A single tryptophan, the only one in its chain, sits near one end of the binding site on this target, a four helix bundle protein from Bacteria candidate phyla. The binder is a 78-residue minibinder that lays two helices against the bundle. Nothing here has been tested at the bench: the structures and all effects on binding are a model's predictions.

Target sequence: MYKFEKLNVWQESMLLSKLCYGISKELPTFERNGLSDQIRRAVTSILLNIAEGSGSESDKEFLRFLYISKKSLYEVVALLKFIEYEYKIGIEKTLNQTDTVGKLLNGLIRKLKAES

Starting design: MSKIEKILKELKKLFDKQDPINQKIKDELYAEFEAKGLDLSDEKINIKFYKLFFKKTGKVNKKSNKKNDKLFEELLAQ

Structure prediction before any mutation:
Amino acid sequence: MYKFEKLNVWQESMLLSKLCYGISKELPTFERNGLSDQIRRAVTSILLNIAEGSGSESDKEFLRFLYISKKSLYEVVALLKFIEYEYKIGIEKTLNQTDTVGKLLNGLIRKLKAES
Amino acid sequence: MSKIEKILKELKKLFDKQDPINQKIKDELYAEFEAKGLDLSDEKINIKFYKLFFKKTGKVNKKSNKKNDKLFEELLAQ
Repeated sequence: MYKFEKLNVWQESMLLSKLCYGISKELPTFERNGLSDQIRRAVTSILLNIAEGSGSESDKEFLRFLYISKKSLYEVVALLKFIEYEYKIGIEKTLNQTDTVGKLLNGLIRKLKAES
Repeated sequence: MSKIEKILKELKKLFDKQDPINQKIKDELYAEFEAKGLDLSDEKINIKFYKLFFKKTGKVNKKSNKKNDKLFEELLAQ
């Protein structure tokens, strides 16, 4: 098991990714290359940057990757709200998971800043 | 290398290929909407912009998006 796989933020981001995948399955087929692709891409970006950042040689580089993950999390929130507005799909459970991931990202960022 | 790391590496390759293409399309659409006087702060105009953006990126990235879908499903199965 690699170091990033043990991080709470990684585990909760994987859960967020599974919830977003479920929502994408509720979208009409014509959204496959639209909103479904966009939300898949956004959650994947969160995961990629946590994993890549955890392998960084410095806390400063790790922080840079974590800020990229945080920006992608905001995109997920925006996409979820758009999906709810357009298609009346319930997003409450998934939004709550974005809050969980956001708190963990912020906590890790604060920890790395204090240790630098 | 774990299976998760292999999947993430492949997804990163796809994103690195797609990102400059998607950014060019986005920049061209910004220029088109600006030339027509379409204000993106208007909610209806913003929705129209992103629907068109998703349509164009979906068309040019059709093959790589199909591979992205498969890799994402494999990632979630881990």

The tryptophan is the target's Trp10, and it meets the binder's first helix. The second helix runs from the target's Phe82, past Gln38 and Arg40, to Tyr21. Every mutation is made in the binder, and each mutant is built from and compared with the best design so far.

## Mutant 1: positions 4, 73 and 76

Changing isoleucine 4 to methionine, glutamate 73 to aspartate and leucine 76 to glutamate is predicted to be harmless. Met4, in the first helix, keeps the target's Trp10 and exchanges Phe4 for Met14. In the second helix, the shorter Asp73 loses its hydrogen bond to target Tyr21. Glu76 still lies against that ring, but trades target Ser17 and Lys18 for a salt bridge with Lys25. Gains and losses may cancel, and the starting design stays.

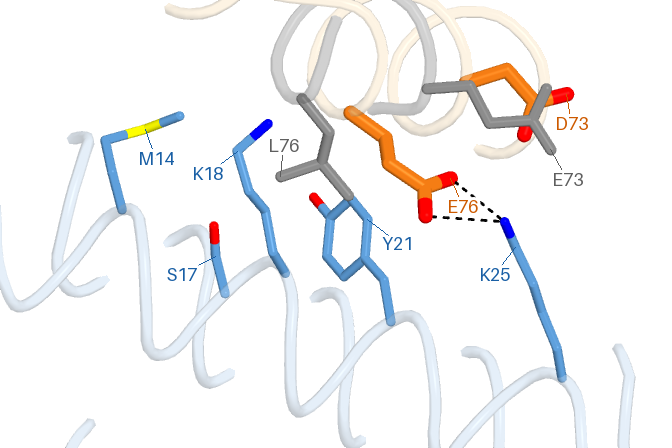
Leucine 76 to glutamate and glutamate 73 to aspartate near target Tyr21 and Lys25, with old side chains in gray, new ones in orange and target residues in blue. Each close-up shows one of several predicted models, with close polar atoms joined by dashes; some don't hold up in repeat predictions, and the text doesn't count them.

## Mutant 2: positions 8, 72 and 76

With leucine 8 to alanine, phenylalanine 72 to isoleucine and leucine 76 to isoleucine, the design is a far poorer predicted binder. No reliable bound structure emerges, so only the old contacts can guide us. Leu8 covers the target's Phe4, Trp10 and Leu48, while Phe72 and Leu76 flank its Tyr21. Disturbing nonpolar packing on both helices at once may be too much. The mutant is dropped.

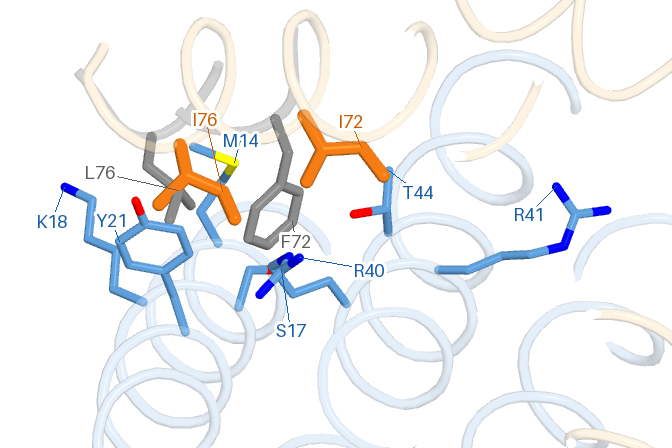
Phenylalanine 72 to isoleucine and leucine 76 to isoleucine, with target Ser17, Tyr21 and Arg40.

## Mutant 3: positions 4, 12 and 18

Isoleucine 4 to valine, lysine 12 to isoleucine and glutamine 18 to leucine are together predicted to be very harmful. The model again cannot place the binder with confidence. Valine offers less surface to the target's Phe4 and Trp10, and isoleucine cannot replace the salt bridge from Lys12 to target Glu52. Gln18 only grazes target Arg41. The blame cannot be divided, and none is kept.

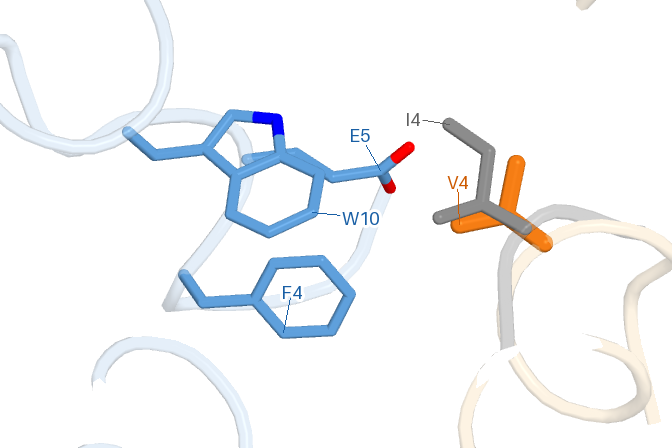
Isoleucine 4 to valine beside target Phe4, Glu5 and Trp10.

## Mutant 4: position 54

Phenylalanine 54 to isoleucine gives a better predicted binder. Midway along the second helix, Ile54 rests on the target's Gly34, Leu35 and Gln38, just as the ring did, and the binder's Tyr50 now reaches target Leu79. A smaller nonpolar side chain may let this stretch settle more closely. This becomes the best design so far.

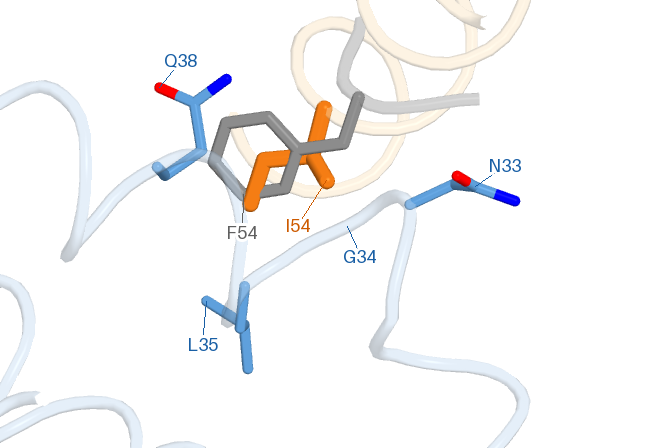
Phenylalanine 54 to isoleucine against target Gly34, Leu35 and Gln38.

## Mutant 5: positions 15, 53 and 65

The combination of phenylalanine 15 to leucine, phenylalanine 53 to isoleucine and asparagine 65 to alanine is predicted to be harmful. Leu15 retains the ring's partners on the target: Arg41, Thr44, Ser45 and Leu48. Ile53 loses a faint touch on target Gln38. Ala65 gives up a hydrogen bond to target Asp37, but gains contact with Asn33 and a backbone hydrogen bond to Arg40. These mixed changes point to no clear culprit, and all are discarded.

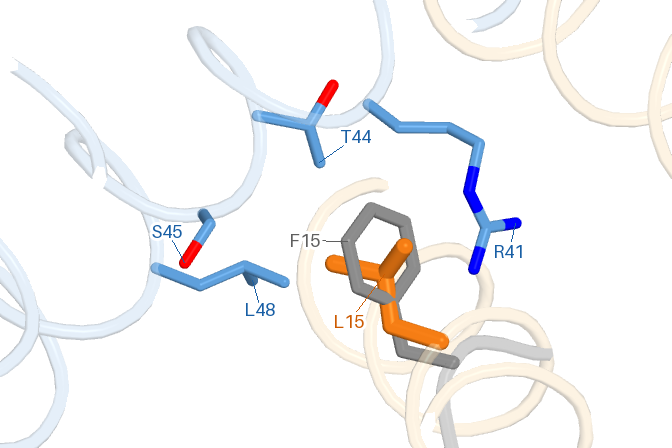
Phenylalanine 15 to leucine among target Arg41, Thr44, Ser45 and Leu48.

## Mutant 6: positions 5, 47 and 76

A poorer predicted binder results from glutamate 5 to aspartate, isoleucine 47 to valine and leucine 76 to tyrosine. Asp5 loses the hydrogen bond and packing with target Tyr2. Val47 keeps target Phe82 and adds Tyr85. The bulky Tyr76 leaves target Lys18, reaches Met14 and hydrogen bonds to Thr44. Meanwhile the binder's Ile4 and Leu8 both slip off target Phe4, so a loosened first helix may outweigh the gains. The mutant is set aside.

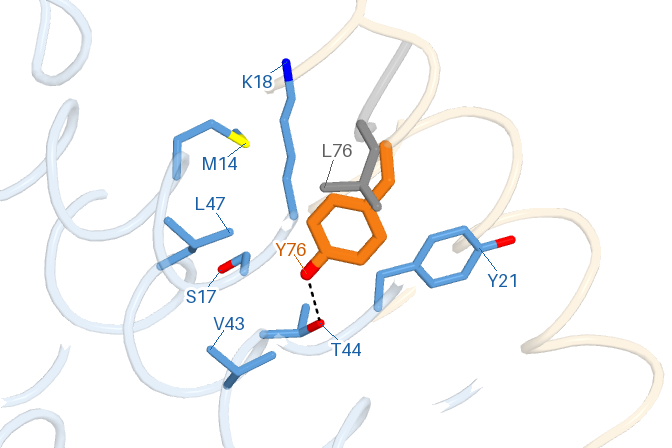
Leucine 76 to tyrosine near target Met14, Ser17, Tyr21 and Thr44.

## Mutant 7: position 47

On its own, isoleucine 47 to alanine is predicted to be harmful. Ala47, early in the second helix, still touches target Phe82, and both it and the binder's Glu43 now meet target Tyr85. The added contacts do not explain the result, although a methyl group probably buries less of Phe82 than isoleucine does. Ile47 stays for this round.

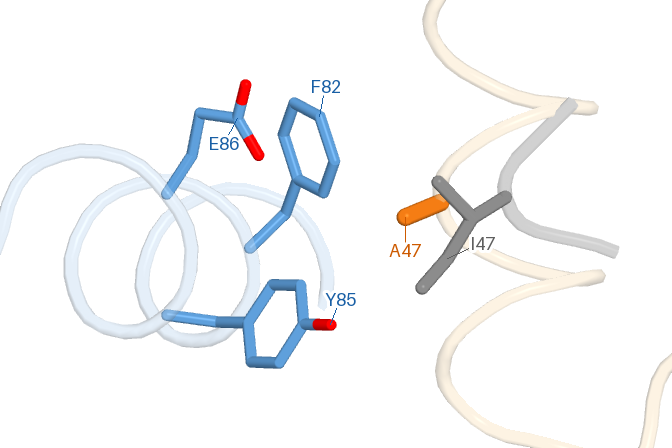
Isoleucine 47 to alanine facing target Phe82, Tyr85 and Glu86.

## Mutant 8: position 43

Glutamate 43 to glutamine is predicted to be harmless. Neither side chain holds a lasting contact with the target in this design, so removing the charge probably has little to act on. Glu43 is retained.

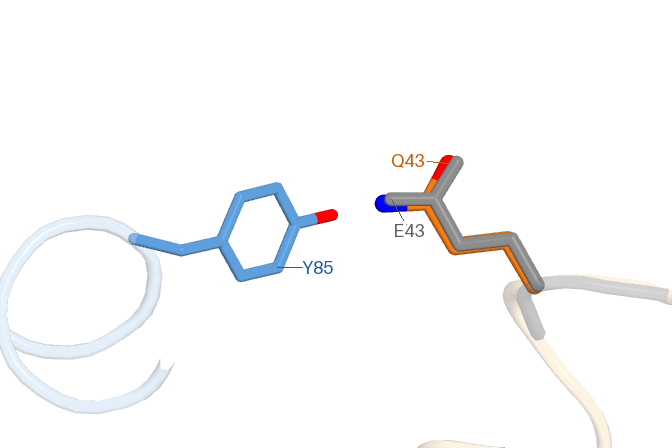
Glutamate 43 to glutamine near target Tyr85.

## Mutant 9: position 72

Mutating phenylalanine 72 to valine makes a poorer predicted binder. The ring spans the target's Ser17, Tyr21, Arg40 and Val43, whereas valine reaches only Tyr21 and Thr44. The binder's Glu73 also loses its hydrogen bond to target Tyr21, and its Asp69 comes close to the like-charged target Asp37. This hollow seems to need a large side chain, which would also fit mutant 2. Phe72 stays.

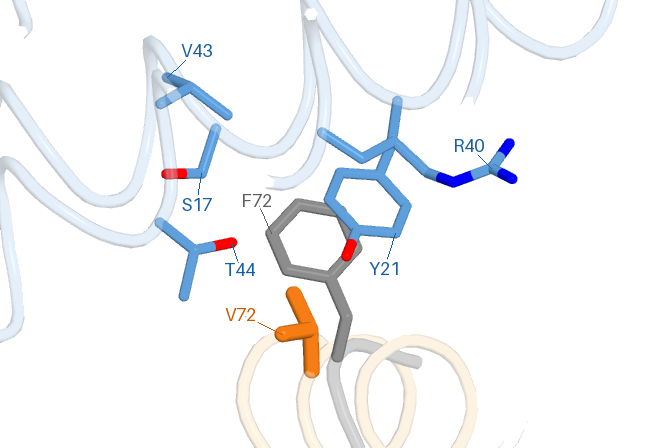
Phenylalanine 72 to valine among target Ser17, Tyr21, Arg40, Val43 and Thr44.

## Mutant 10: position 57

Threonine 57 to arginine is predicted to be harmful. Arg57, in the second helix, preserves the hydrogen bond to target Gln38 and adds a salt bridge with Asp37, but it also brings its positive charge near target Arg41. Repulsion may cost more than the bridge returns, a reminder to check all of a charge's neighbours. Thr57 is kept.

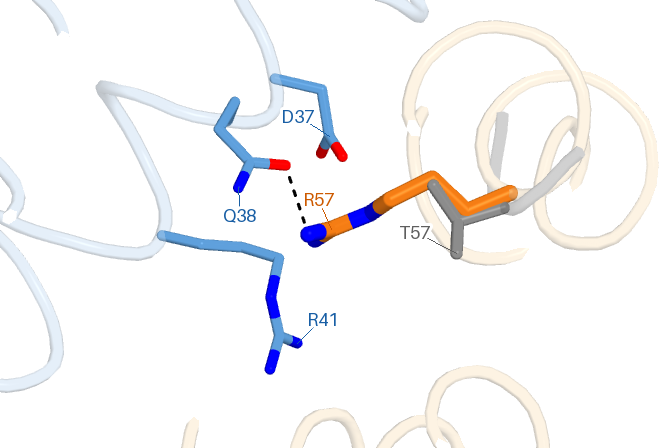
Threonine 57 to arginine beside target Asp37, Gln38 and Arg41.

## Mutant 11: positions 15, 47 and 50

Together, phenylalanine 15 to histidine, isoleucine 47 to alanine and tyrosine 50 to methionine are predicted to be helpful. His15 keeps the same partners as phenylalanine, and its more polar ring may suit the target's Arg41, Thr44 and Ser45. Ala47 touches target Phe82 and Tyr85, while the flexible Met50 extends from target Leu79 onto Phe82.

Ala47 alone was unfavorable in mutant 7. Either its companions outweigh it, or Met50 supplies cover on Phe82 that alanine cannot. All three mutations are carried forward.

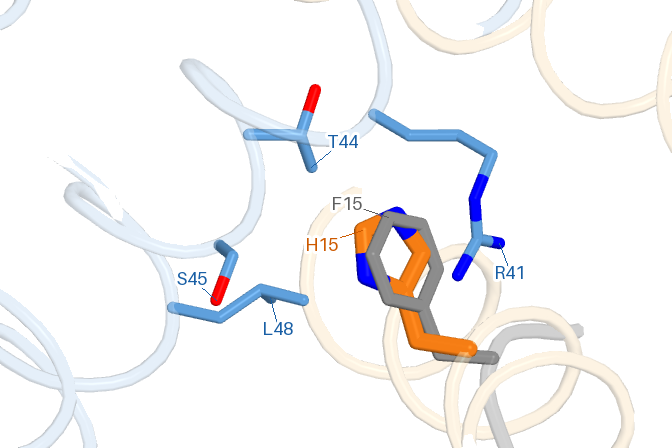
Phenylalanine 15 to histidine against target Arg41, Thr44, Ser45 and Leu48.

## Mutant 12: position 16

Lengthening aspartate 16 to glutamate leaves predicted binding about the same. This first-helix position has no steady partner on the target before or after, and the charge is conserved. The design keeps Asp16.

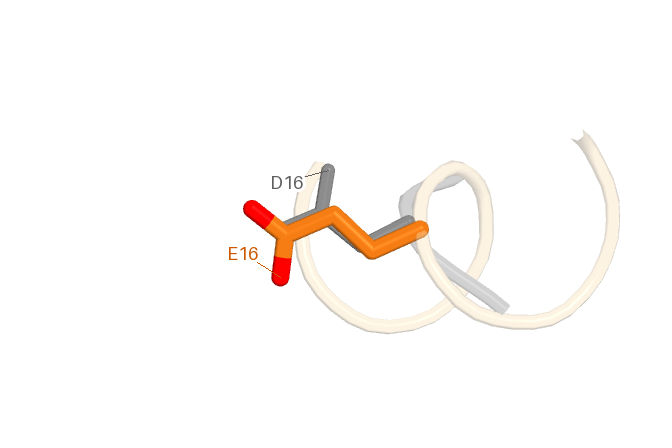
Aspartate 16 to glutamate, with no target residue close enough to be drawn.

## Mutant 13: position 69

With aspartate 69 to alanine, the design is a better predicted binder. Ala69, late in the second helix, still leans on target Arg40 but gives up the salt bridge with it. The contacts alone do not account for the gain. Exposed salt bridges are often worth little, and alanine both favors a helix and removes a negative charge from the neighbourhood of target Asp37. Ala69 joins the best design so far.

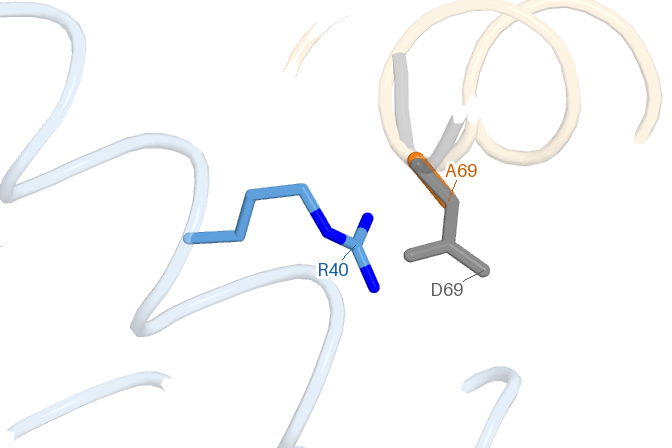
Aspartate 69 to alanine beside target Arg40.

## Mutant 14: position 4

Isoleucine 4 to leucine is predicted to be harmless. Leu4 stays on target Phe4 and adds a contact with target Glu5. The two side chains are isomers and apparently serve about equally well, so Ile4 remains.

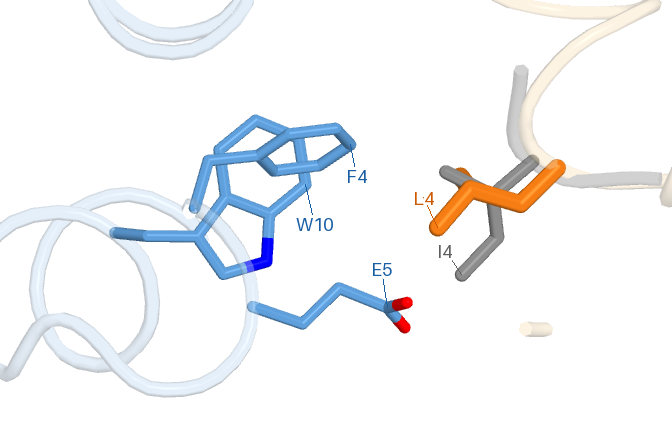
Isoleucine 4 to leucine near target Phe4, Glu5 and Trp10.

## Mutant 15: positions 4, 18 and 65

Combining isoleucine 4 to leucine with glutamine 18 to arginine and asparagine 65 to glycine is predicted to be helpful. Leu4 now reaches target Trp10 as well as Phe4 and Glu5. Arg18 exchanges a hydrogen bond to target Arg41 for a salt bridge with Asp37. Gly65 loses its hydrogen bond to that aspartate, but the binder's Asn68 forms one to the aspartate's backbone, and His15 gains one to target Thr44.

Since Leu4 alone made little difference, the reorganization around target Asp37 is the likelier cause, though Arg18 and Gly65 cannot be judged separately. All three are adopted.

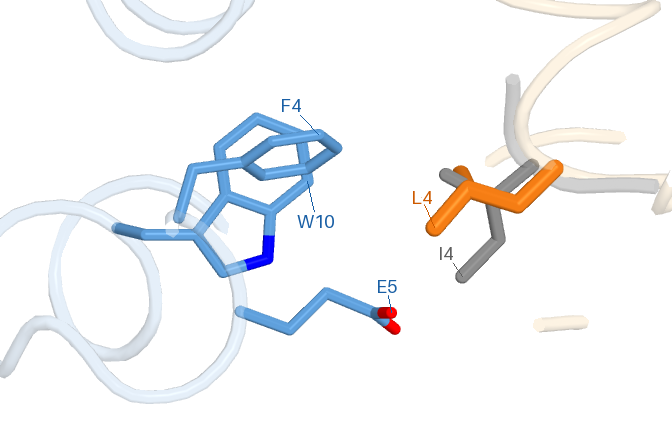
Isoleucine 4 to leucine, shown with target Phe4, Glu5 and Trp10.

## Mutant 16: positions 47, 51 and 76

Alanine 47 to isoleucine, lysine 51 to glutamate and leucine 76 to phenylalanine yield a much poorer predicted binder. Ile47 touches target Tyr85 but no longer Phe82, and Phe76 keeps leucine's partners, target Ser17, Lys18 and Tyr21. Glu51 turns a salt bridge with target Glu86 into a meeting of like charges. That reversal is the most plausible cause, although it is not tested alone. None is carried forward.

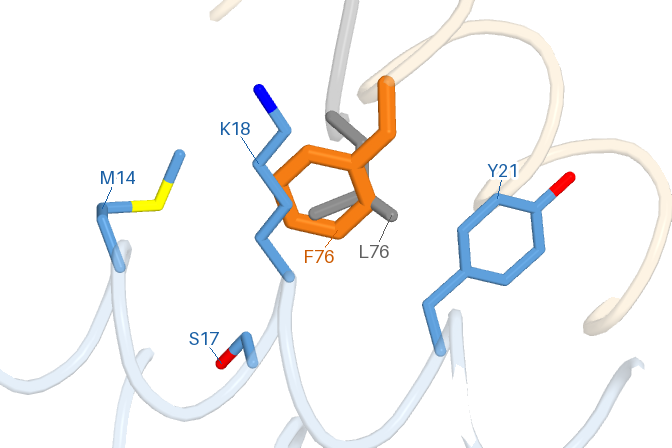
Leucine 76 to phenylalanine against target Ser17, Lys18 and Tyr21.

## Mutant 17: positions 4, 50 and 75

The set of leucine 4 to lysine, methionine 50 to tryptophan and leucine 75 to glutamine is predicted to be severely harmful. No dependable binding geometry is found. Lysine and glutamine put polar groups where leucines covered the target's Phe4, Trp10 and Met14, and tryptophan may be too bulky for methionine's place against target Leu79 and Phe82. Any of these could contribute, and the mutant is rejected.

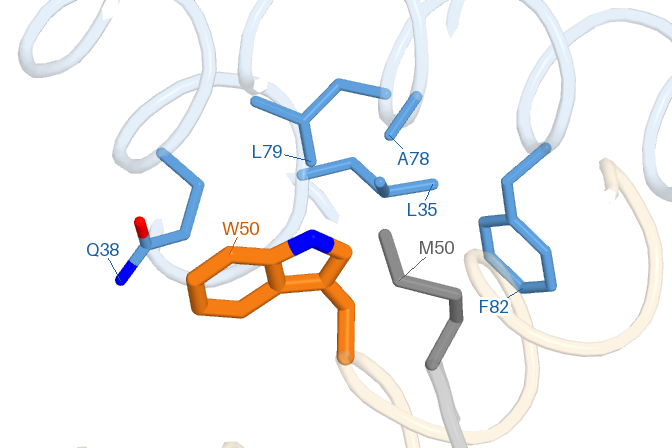
Methionine 50 to tryptophan, laid onto the earlier design's pose, near target Leu35, Gln38, Leu79 and Phe82.

## What the predictions favor

The best design overall is mutant 15, a far better predicted binder than the start, with a confidently modelled interface. It differs from the start by Leu4, His15, Arg18, Ala47, Met50, Ile54, Gly65 and Ala69.

Final design: MSKLEKILKELKKLHDKRDPINQKIKDELYAEFEAKGLDLSDEKINAKFMKLFIKKTGKVNKKSGKKNAKLFEELLAQ

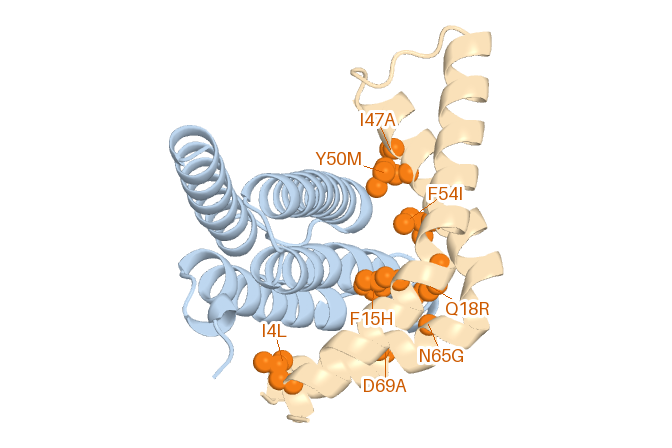
The whole final complex, with the target in pale blue, the binder in pale orange and the side chains that differ from the start as orange spheres.

On the first helix, the predictions favor nonpolar side chains at binder positions 4, 8 and 11, covering the target's Phe4, Trp10 and Leu48, with histidine fitting at 15 beside target Thr44. On the second, they favor a large ring at 72 between target Tyr21 and Arg40, accompanied by leucines at 75 and 76. Moderate size suits the rest: isoleucine over phenylalanine at 54, alanine over aspartate at 69, and methionine at 50 against target Leu79 and Phe82. Alanine at 47 is supported only in the company of His15 and Met50.

Around this packing, the model pairs binder Lys12, Arg18, Asp19, Lys26 and Lys51 with target Glu52, Asp37, Arg41, Glu75 and Glu86, respectively, though none of these bridges is tested alone. Binder Glu5 and Thr57 hydrogen bond to target Tyr2 and Gln38.

The predictions argue most directly against shrinking binder position 72 or putting arginine at 57, near target Arg41. Less certainly, since the evidence comes from combined mutations, they argue against an acid facing target Glu86 and against shrinking or making polar several of the nonpolar anchors at once.